Engineer: The target is a bacterial glutaredoxin: MTPKIEVYTTKTCPYCVRAKALLKSRSIAFQEITIDPNDDLQWDALERRSGMQTVPQIFVDGKILGGYTDLADLDARDRLESLKAG

The starting nanobody, numbered sequentially, is: AVQLQASGGGFVQPGGSLRLSCAASGFTVSYAYMNWFRQAPGKEREFVSEIRRYDGSTYYADSVKGRFTISRDNSKNTVYLQMNSLRAEDTATYYCAKRLLVMEGYEPEYYWGQGTQVTVSS

Structure prediction before any mutation:
């Protein structure tokens, strides 16, 4: 059973790069969704879904996990195993 | 293009009131986080107030709570700052700002309008 991982990013986002690198280093598959920084409607919709005002935003099966720091904290505690694709 | 036109500044006595306006174009104010900042001579620009996109939740610096009210009129695409019980220390150039995308680990960035001068003196 492989969870669906979505990572919302922008093009110039250092912590987005780190989040993607961390997921890749743990063999966790994800779909990247790139946000246009000038699209206020897209930002508003994302914030309403997650309660977060920053990128990256990482979703697991449609539910917000957090940003890069949340992902890195879980990784440091070996709590990412369930997200692996196999 | 994003444009912010702040107005309504002037001279006022202590205890007086002013209302600042910030007319926006190039975006819809109700879809954005809109801010007021101020800068007194020789000081850093400081946060005054914010109105949150969509639900219109408001936030204030401690120094202005209970005296200042941020609001917006979506039909005019305009943000206001009602300033009551003004004090000499409120003297500053006031700036309207649109909060830009925020990246985790970084301070927020803003698109700045031109300032309007508020002078509170007897």
């Amino acid at each position: 059973m492989t969870p669906k991982i979505e990572v919302y990013t922008t093009k110039t986002c250092p912590y987005c790069v780190r989040a993607k690198a961390l997921l890749k280093s743990r063999s966790i598959a994800f779909q990247e969704i790139t946000i246009d920084p000038n699209d206020d409607l897209q930002w508003d919709a994302l914030e309403r879904r997650s309660g977060m005002q920053t990128v990256p935003q990482i979703f697991v099966d449609g539910k917000i996990l957090g940003g890069y720091t949340d992902l890195a904290d879980l990784d440091a505690r070996d709590r990412l195993e369930s997200l692996k694709a196999g | 293009a994003v444009q912010l036109q702040a107005s309504g500044g002037g001279f006022v006595q202590p205890g007086g009131s002013l209302r600042l306006s910030c007319a926006a174009s190039g975006f819809t104010v109700s879809y954005a986080y809109m801010n007021w900042f101020r800068q007194a001579p020789g000081k850093e620009r400081e946060f005054v107030s914010e109105i949150r996109r969509y639900d219109g939740s408001t936030y204030y610096a401690d120094s202005v709570k209970g005296r200042f009210t941020i609001s917006r009129d979506n039909s005019k695409n305009t943000v206001y700052l009602q300033m009551n019980s003004l004090r000499a220390e409120d003297t500053a150039t006031y700036y309207c700002a649109k909060r830009l995308l925020v990246m985790e680990g970084y301070e927020p960035e803003y698109y700045w309008g031109q300032g309007t001068q508020v002078t509170v003196s007897s």

Analyst: Every structure and outcome here reflects a computed view of the interface, not a laboratory measurement.

Engineer: What happens in the first round, with Y33A in the binder's CDR1 and R52I in CDR2?

Analyst: The pair underperforms in silico. Neither this variant nor the start can be placed reliably on the target, so contacts cannot explain why. The start remains the working design.

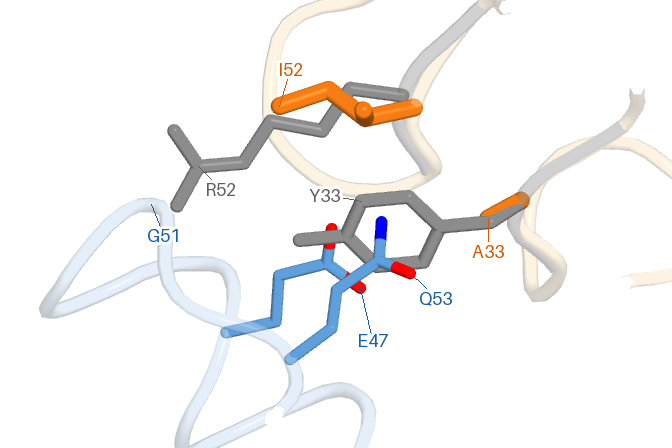
Y33A and R52I near target E47, G51 and Q53, with the old binder overlaid on the new pose, old side chains gray, new ones orange and target residues blue. Dashes in these pictures mark polar contacts in a single prediction; a bond that most other predictions lack is treated as absent in the text.

Engineer: What about Y54R in CDR2?

Analyst: It brings a large predicted gain and is kept. A defined pose emerges, with binder R54 forming a salt bridge to D44 on a target helix. It also lies against target R48, but pairing with the acid apparently outweighs that like charge.

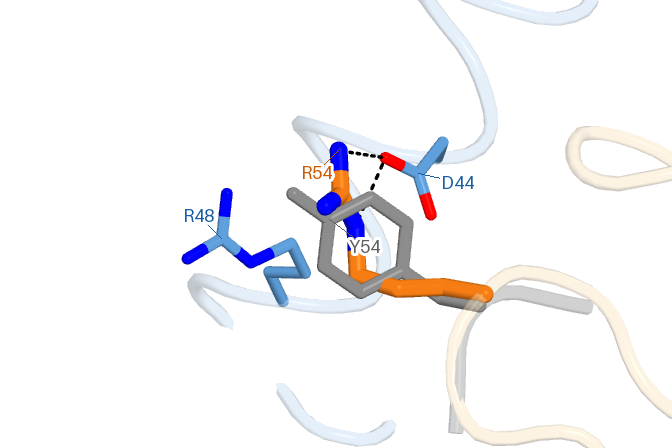
Y54R with target D44 and R48.

Engineer: And L100Y in CDR3?

Analyst: Predicted affinity increases, so it joins the working design. The leucine has no consistent partner, whereas the tyrosine rests on target P37. Aromatic rings sit well against proline, which may more than repay binder L101 losing contact with target T10.

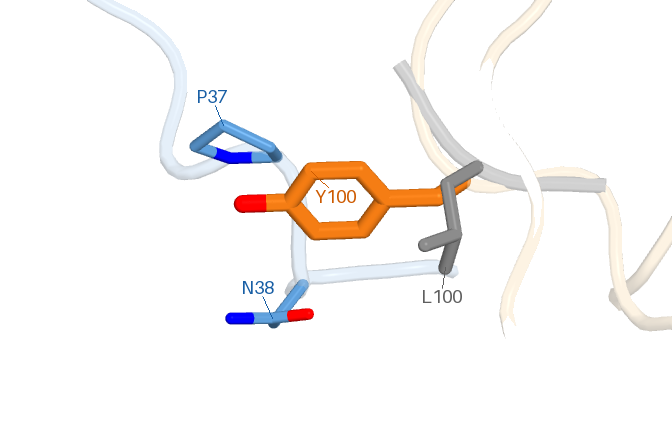
L100Y with target P37 and N38.

Engineer: How does G105V, further along CDR3, fare?

Analyst: It is a large predicted loss. The glycine only grazes target Y15, while valine packs against it and binder L101 regains target T10. Added contacts do not explain a loss, but the loop may need glycine's backbone freedom.

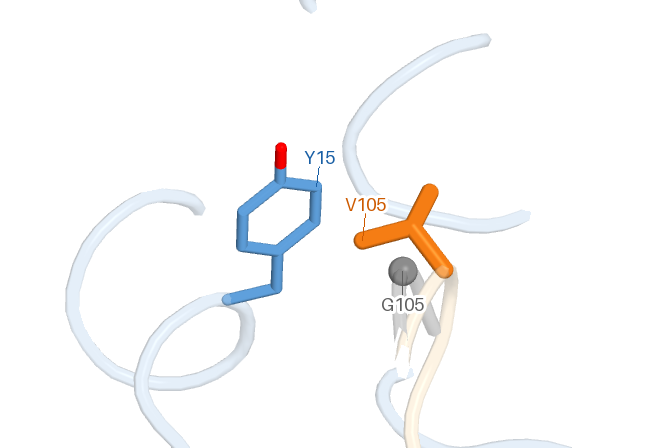
G105V beside target Y15.

Engineer: Suppose R54Y is combined with V102I in CDR3.

Analyst: Predicted affinity decreases sharply. Binder Y54 offers target D44 a hydrogen bond in place of the salt bridge. Isoleucine keeps valine's packing on target T54 and its backbone hydrogen bond with V55. This round alone cannot divide the blame.

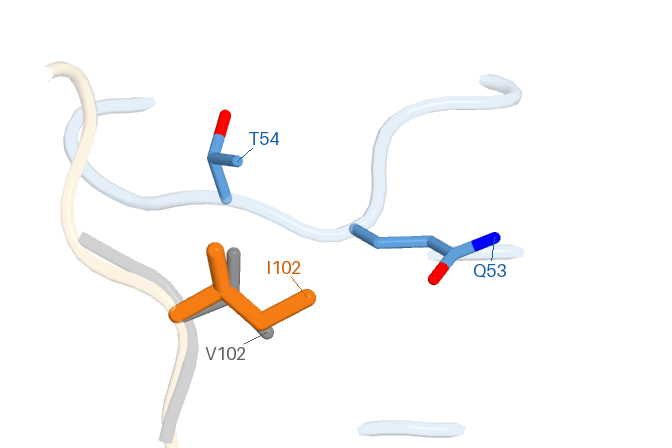
V102I with target Q53 and T54.

Engineer: What of Y31T in CDR1 together with Y100V?

Analyst: They underperform badly in silico. Binder Y31 lies across target L41 and D44, but threonine reaches only L41. Valine gives up target P37, which binder L101 picks up, and binder R54 shifts its packing from target R48 to D44. Losing either ring could be responsible.

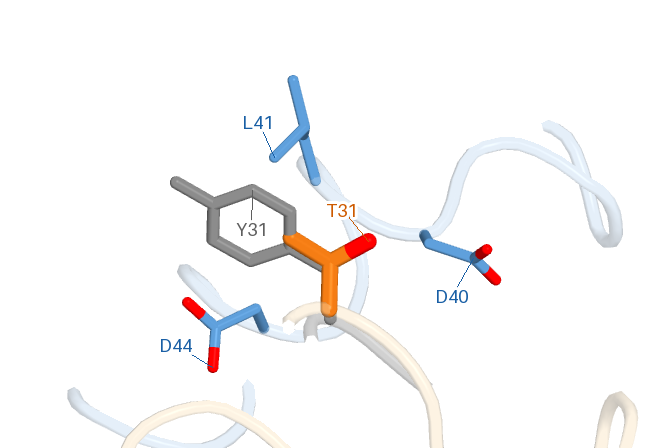
Y31T with target D40, L41 and D44.

Engineer: And R54Y by itself?

Analyst: That is predicted to diminish binding. Tyrosine still leans on target R48 but cannot form a salt bridge with D44, suggesting the charge matters. The drop is smaller than when V102I accompanies it, so isoleucine probably adds a cost in that pair.

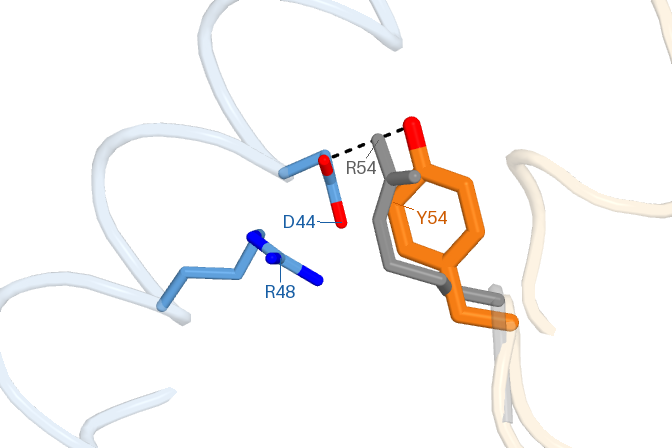
R54Y with target D44 and R48.

Engineer: What does R52Y do in CDR2?

Analyst: Predicted affinity is essentially unchanged, and the arginine stays. Either side chain merely brushes target Q53, so little seems to be at stake in this pose.

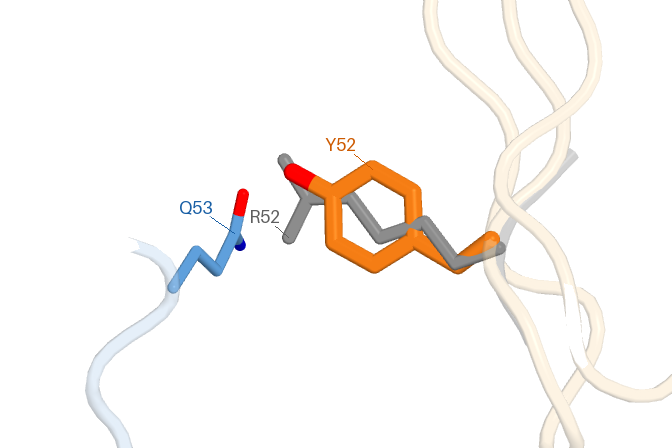
R52Y beside target Q53.

Engineer: How about R54S?

Analyst: The result is a predicted loss. Serine hydrogen-bonds to target D44 and removes the like charge near R48, while binder Y111 gains packing on target N38. As with tyrosine, a neutral side chain seems a poor substitute for the salt bridge.

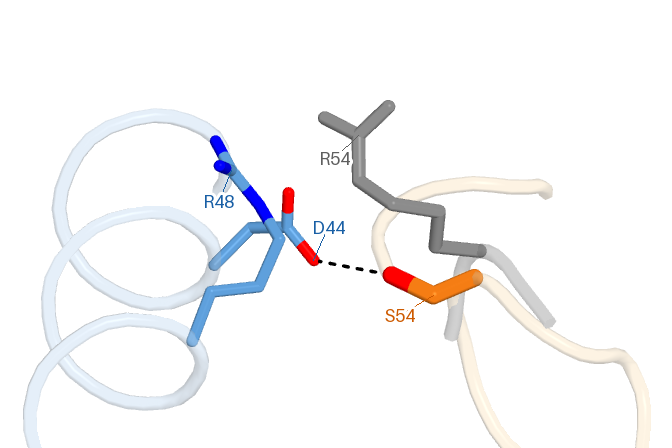
R54S with target D44 and R48.

Engineer: What comes of Y31W in CDR1 with R53H in CDR2?

Analyst: Predicted affinity decreases steeply, and no reliable pose remains. In the working design, binder Y31 covers target L41 and D44, while binder R53 lies along target W43 and D44 and forms a salt bridge with E47. Tryptophan may be too bulky, or histidine too short and weakly charged, but their effects cannot be separated.

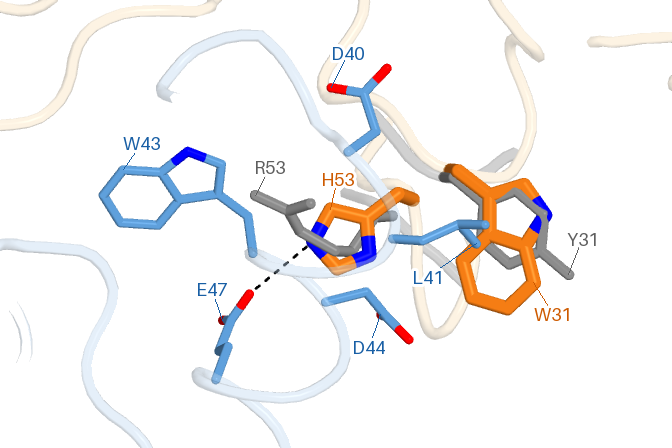
R53H and Y31W with target D40, L41, W43, D44 and E47.

Engineer: And Y111H in CDR3?

Analyst: It performs about the same in silico and is not adopted. Both side chains hydrogen-bond to target N38, so either polar ring appears adequate. Binder R54 adds packing on target D44 without evident benefit.

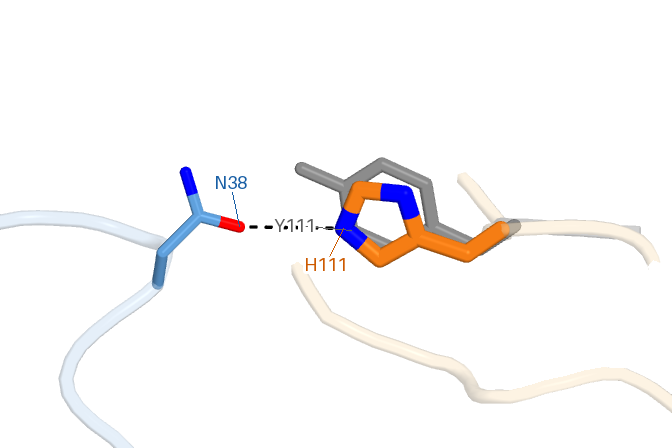
Y111H beside target N38.

Engineer: What about R99L, early in CDR3?

Analyst: It outperforms the working design in silico and replaces it. Arginine packs against and hydrogen-bonds to target Q53, which leucine hardly reaches. Binder V102 now settles against Q53, so removing the long, charged side chain may make room for a better fit.

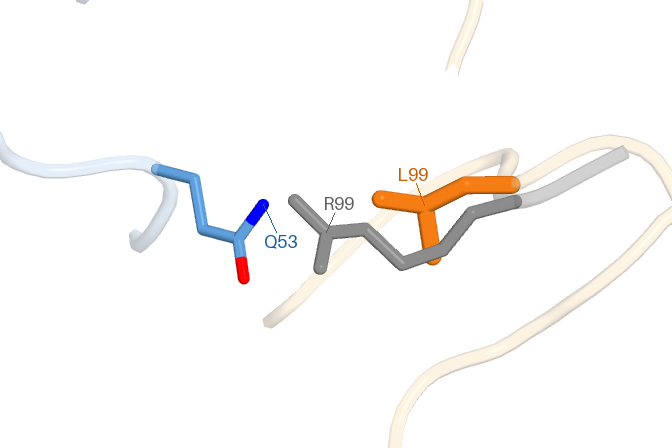
R99L beside target Q53.

Engineer: How does G105P compare?

Analyst: Predicted affinity decreases. Proline makes fuller contact with target Y15, but binder Y106 comes away from target P14. Valine and proline both restrict the backbone, which supports the idea that this loop depends on glycine.

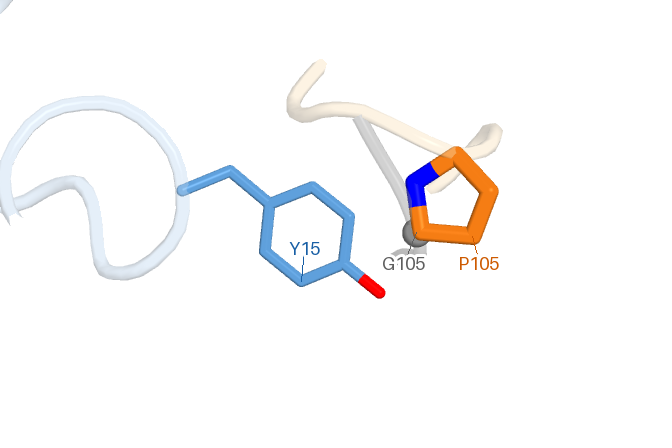
G105P beside target Y15.

Engineer: And Y33W in CDR1?

Analyst: This mutation underperforms in silico. Tyrosine packs against target E47 and hydrogen-bonds to it, whereas tryptophan rests on target Q53 instead. The hydroxyl's pairing with the acid probably matters more than a larger ring.

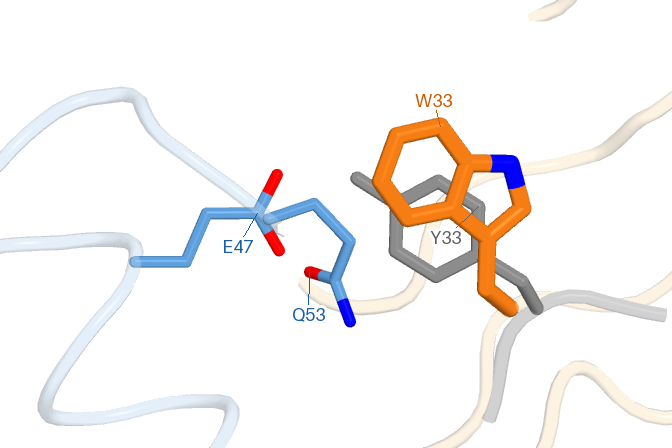
Y33W with target E47 and Q53.

Engineer: What happens with M103G in CDR3?

Analyst: It is predicted to diminish binding greatly. Methionine nestles against target C13, while glycine only skims T54 and V55. Binder E104 gains packing on target T69, which apparently cannot replace the lost nonpolar contact.

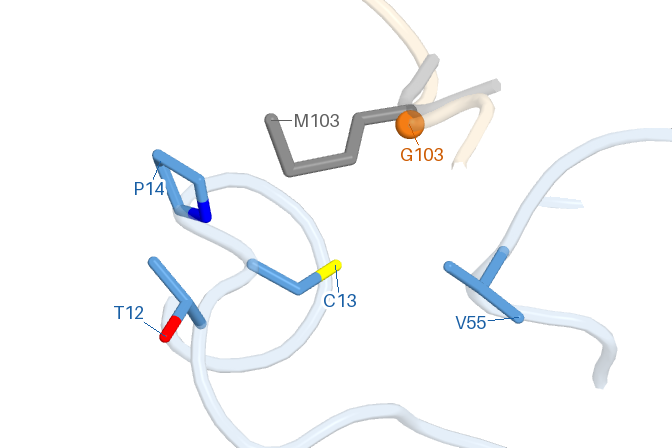
M103G with target T12, C13, P14 and V55.

Engineer: What about L99V and V102R together?

Analyst: The pair is predicted to boost binding, and both are carried forward. Binder V99 has no stable target contact. Binder R102 retains the packing on target Q53 and T54 and the backbone bond with V55, and adds a hydrogen bond to Q53. Binder R52 also gains a salt bridge with target E47. These polar links plausibly help, though neither mutation can be credited alone.

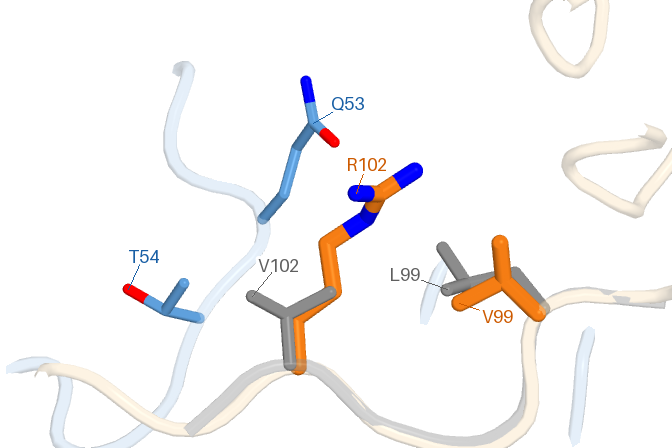
V102R and L99V with target Q53 and T54.

Engineer: And L101N, in the same loop?

Analyst: It gives a predicted loss. Leucine packs against target T10 and W43. Asparagine touches T10 and P37 and hydrogen-bonds to T10 and T12. Other contacts appear, including hydrogen bonds from binder E109 to target T12 and from the binder's Y100 backbone to target W43, but binder Y33 loses its bond to target Q53. Burying polar groups means stripping away water, so nonpolar packing on W43 may be worth more.

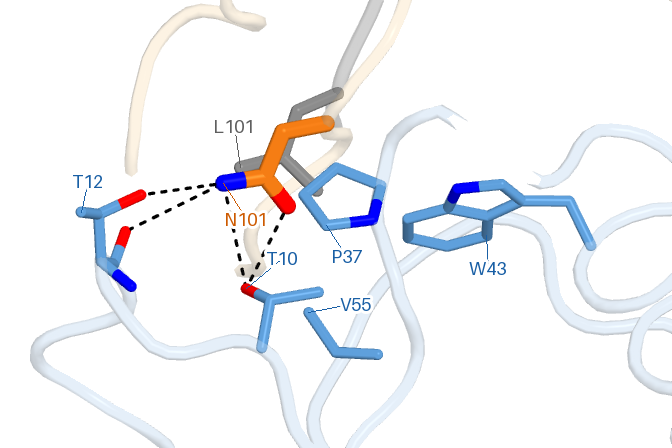
L101N with target T10, T12, P37, W43 and V55.

Engineer: Which design ranks highest overall?

Analyst: The one carrying Y54R, R99V, L100Y and V102R relative to the start, which it far outperforms in silico, with a confidently modelled interface: AVQLQASGGGFVQPGGSLRLSCAASGFTVSYAYMNWFRQAPGKEREFVSEIRRRDGSTYYADSVKGRFTISRDNSKNTVYLQMNSLRAEDTATYYCAKVYLRMEGYEPEYYWGQGTQVTVSS

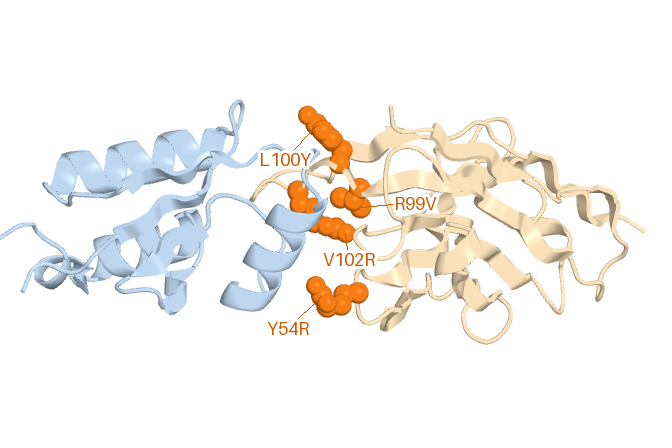
The final complex, with the target pale blue, the binder pale orange and side chains that differ from the start as orange spheres.

Engineer: So what does this target want from a binder?

Analyst: The predictions favor positive charges facing its acidic helix: binder R54 to target D44, binder R52 and R53 to target E47, and binder K98 to target D40. The evidence is clearest at 54, where both neutral alternatives lose ground. Tyrosine suits binder positions 31 and 33 along that helix, and 100 against target P37.

In CDR3, they favor nonpolar L101 against target T10 and W43, and M103 against target C13. A smaller, uncharged residue at 99 goes well with R102 reaching target Q53. Binder R102 and E104 make backbone hydrogen bonds with target V55, and E104 also bonds to target Y68 and T69, though it is never varied.

They disfavor removing the charge at binder position 54, tryptophan at 33, asparagine at 101, glycine at 103, and valine or proline in place of G105, even where such mutations add contacts.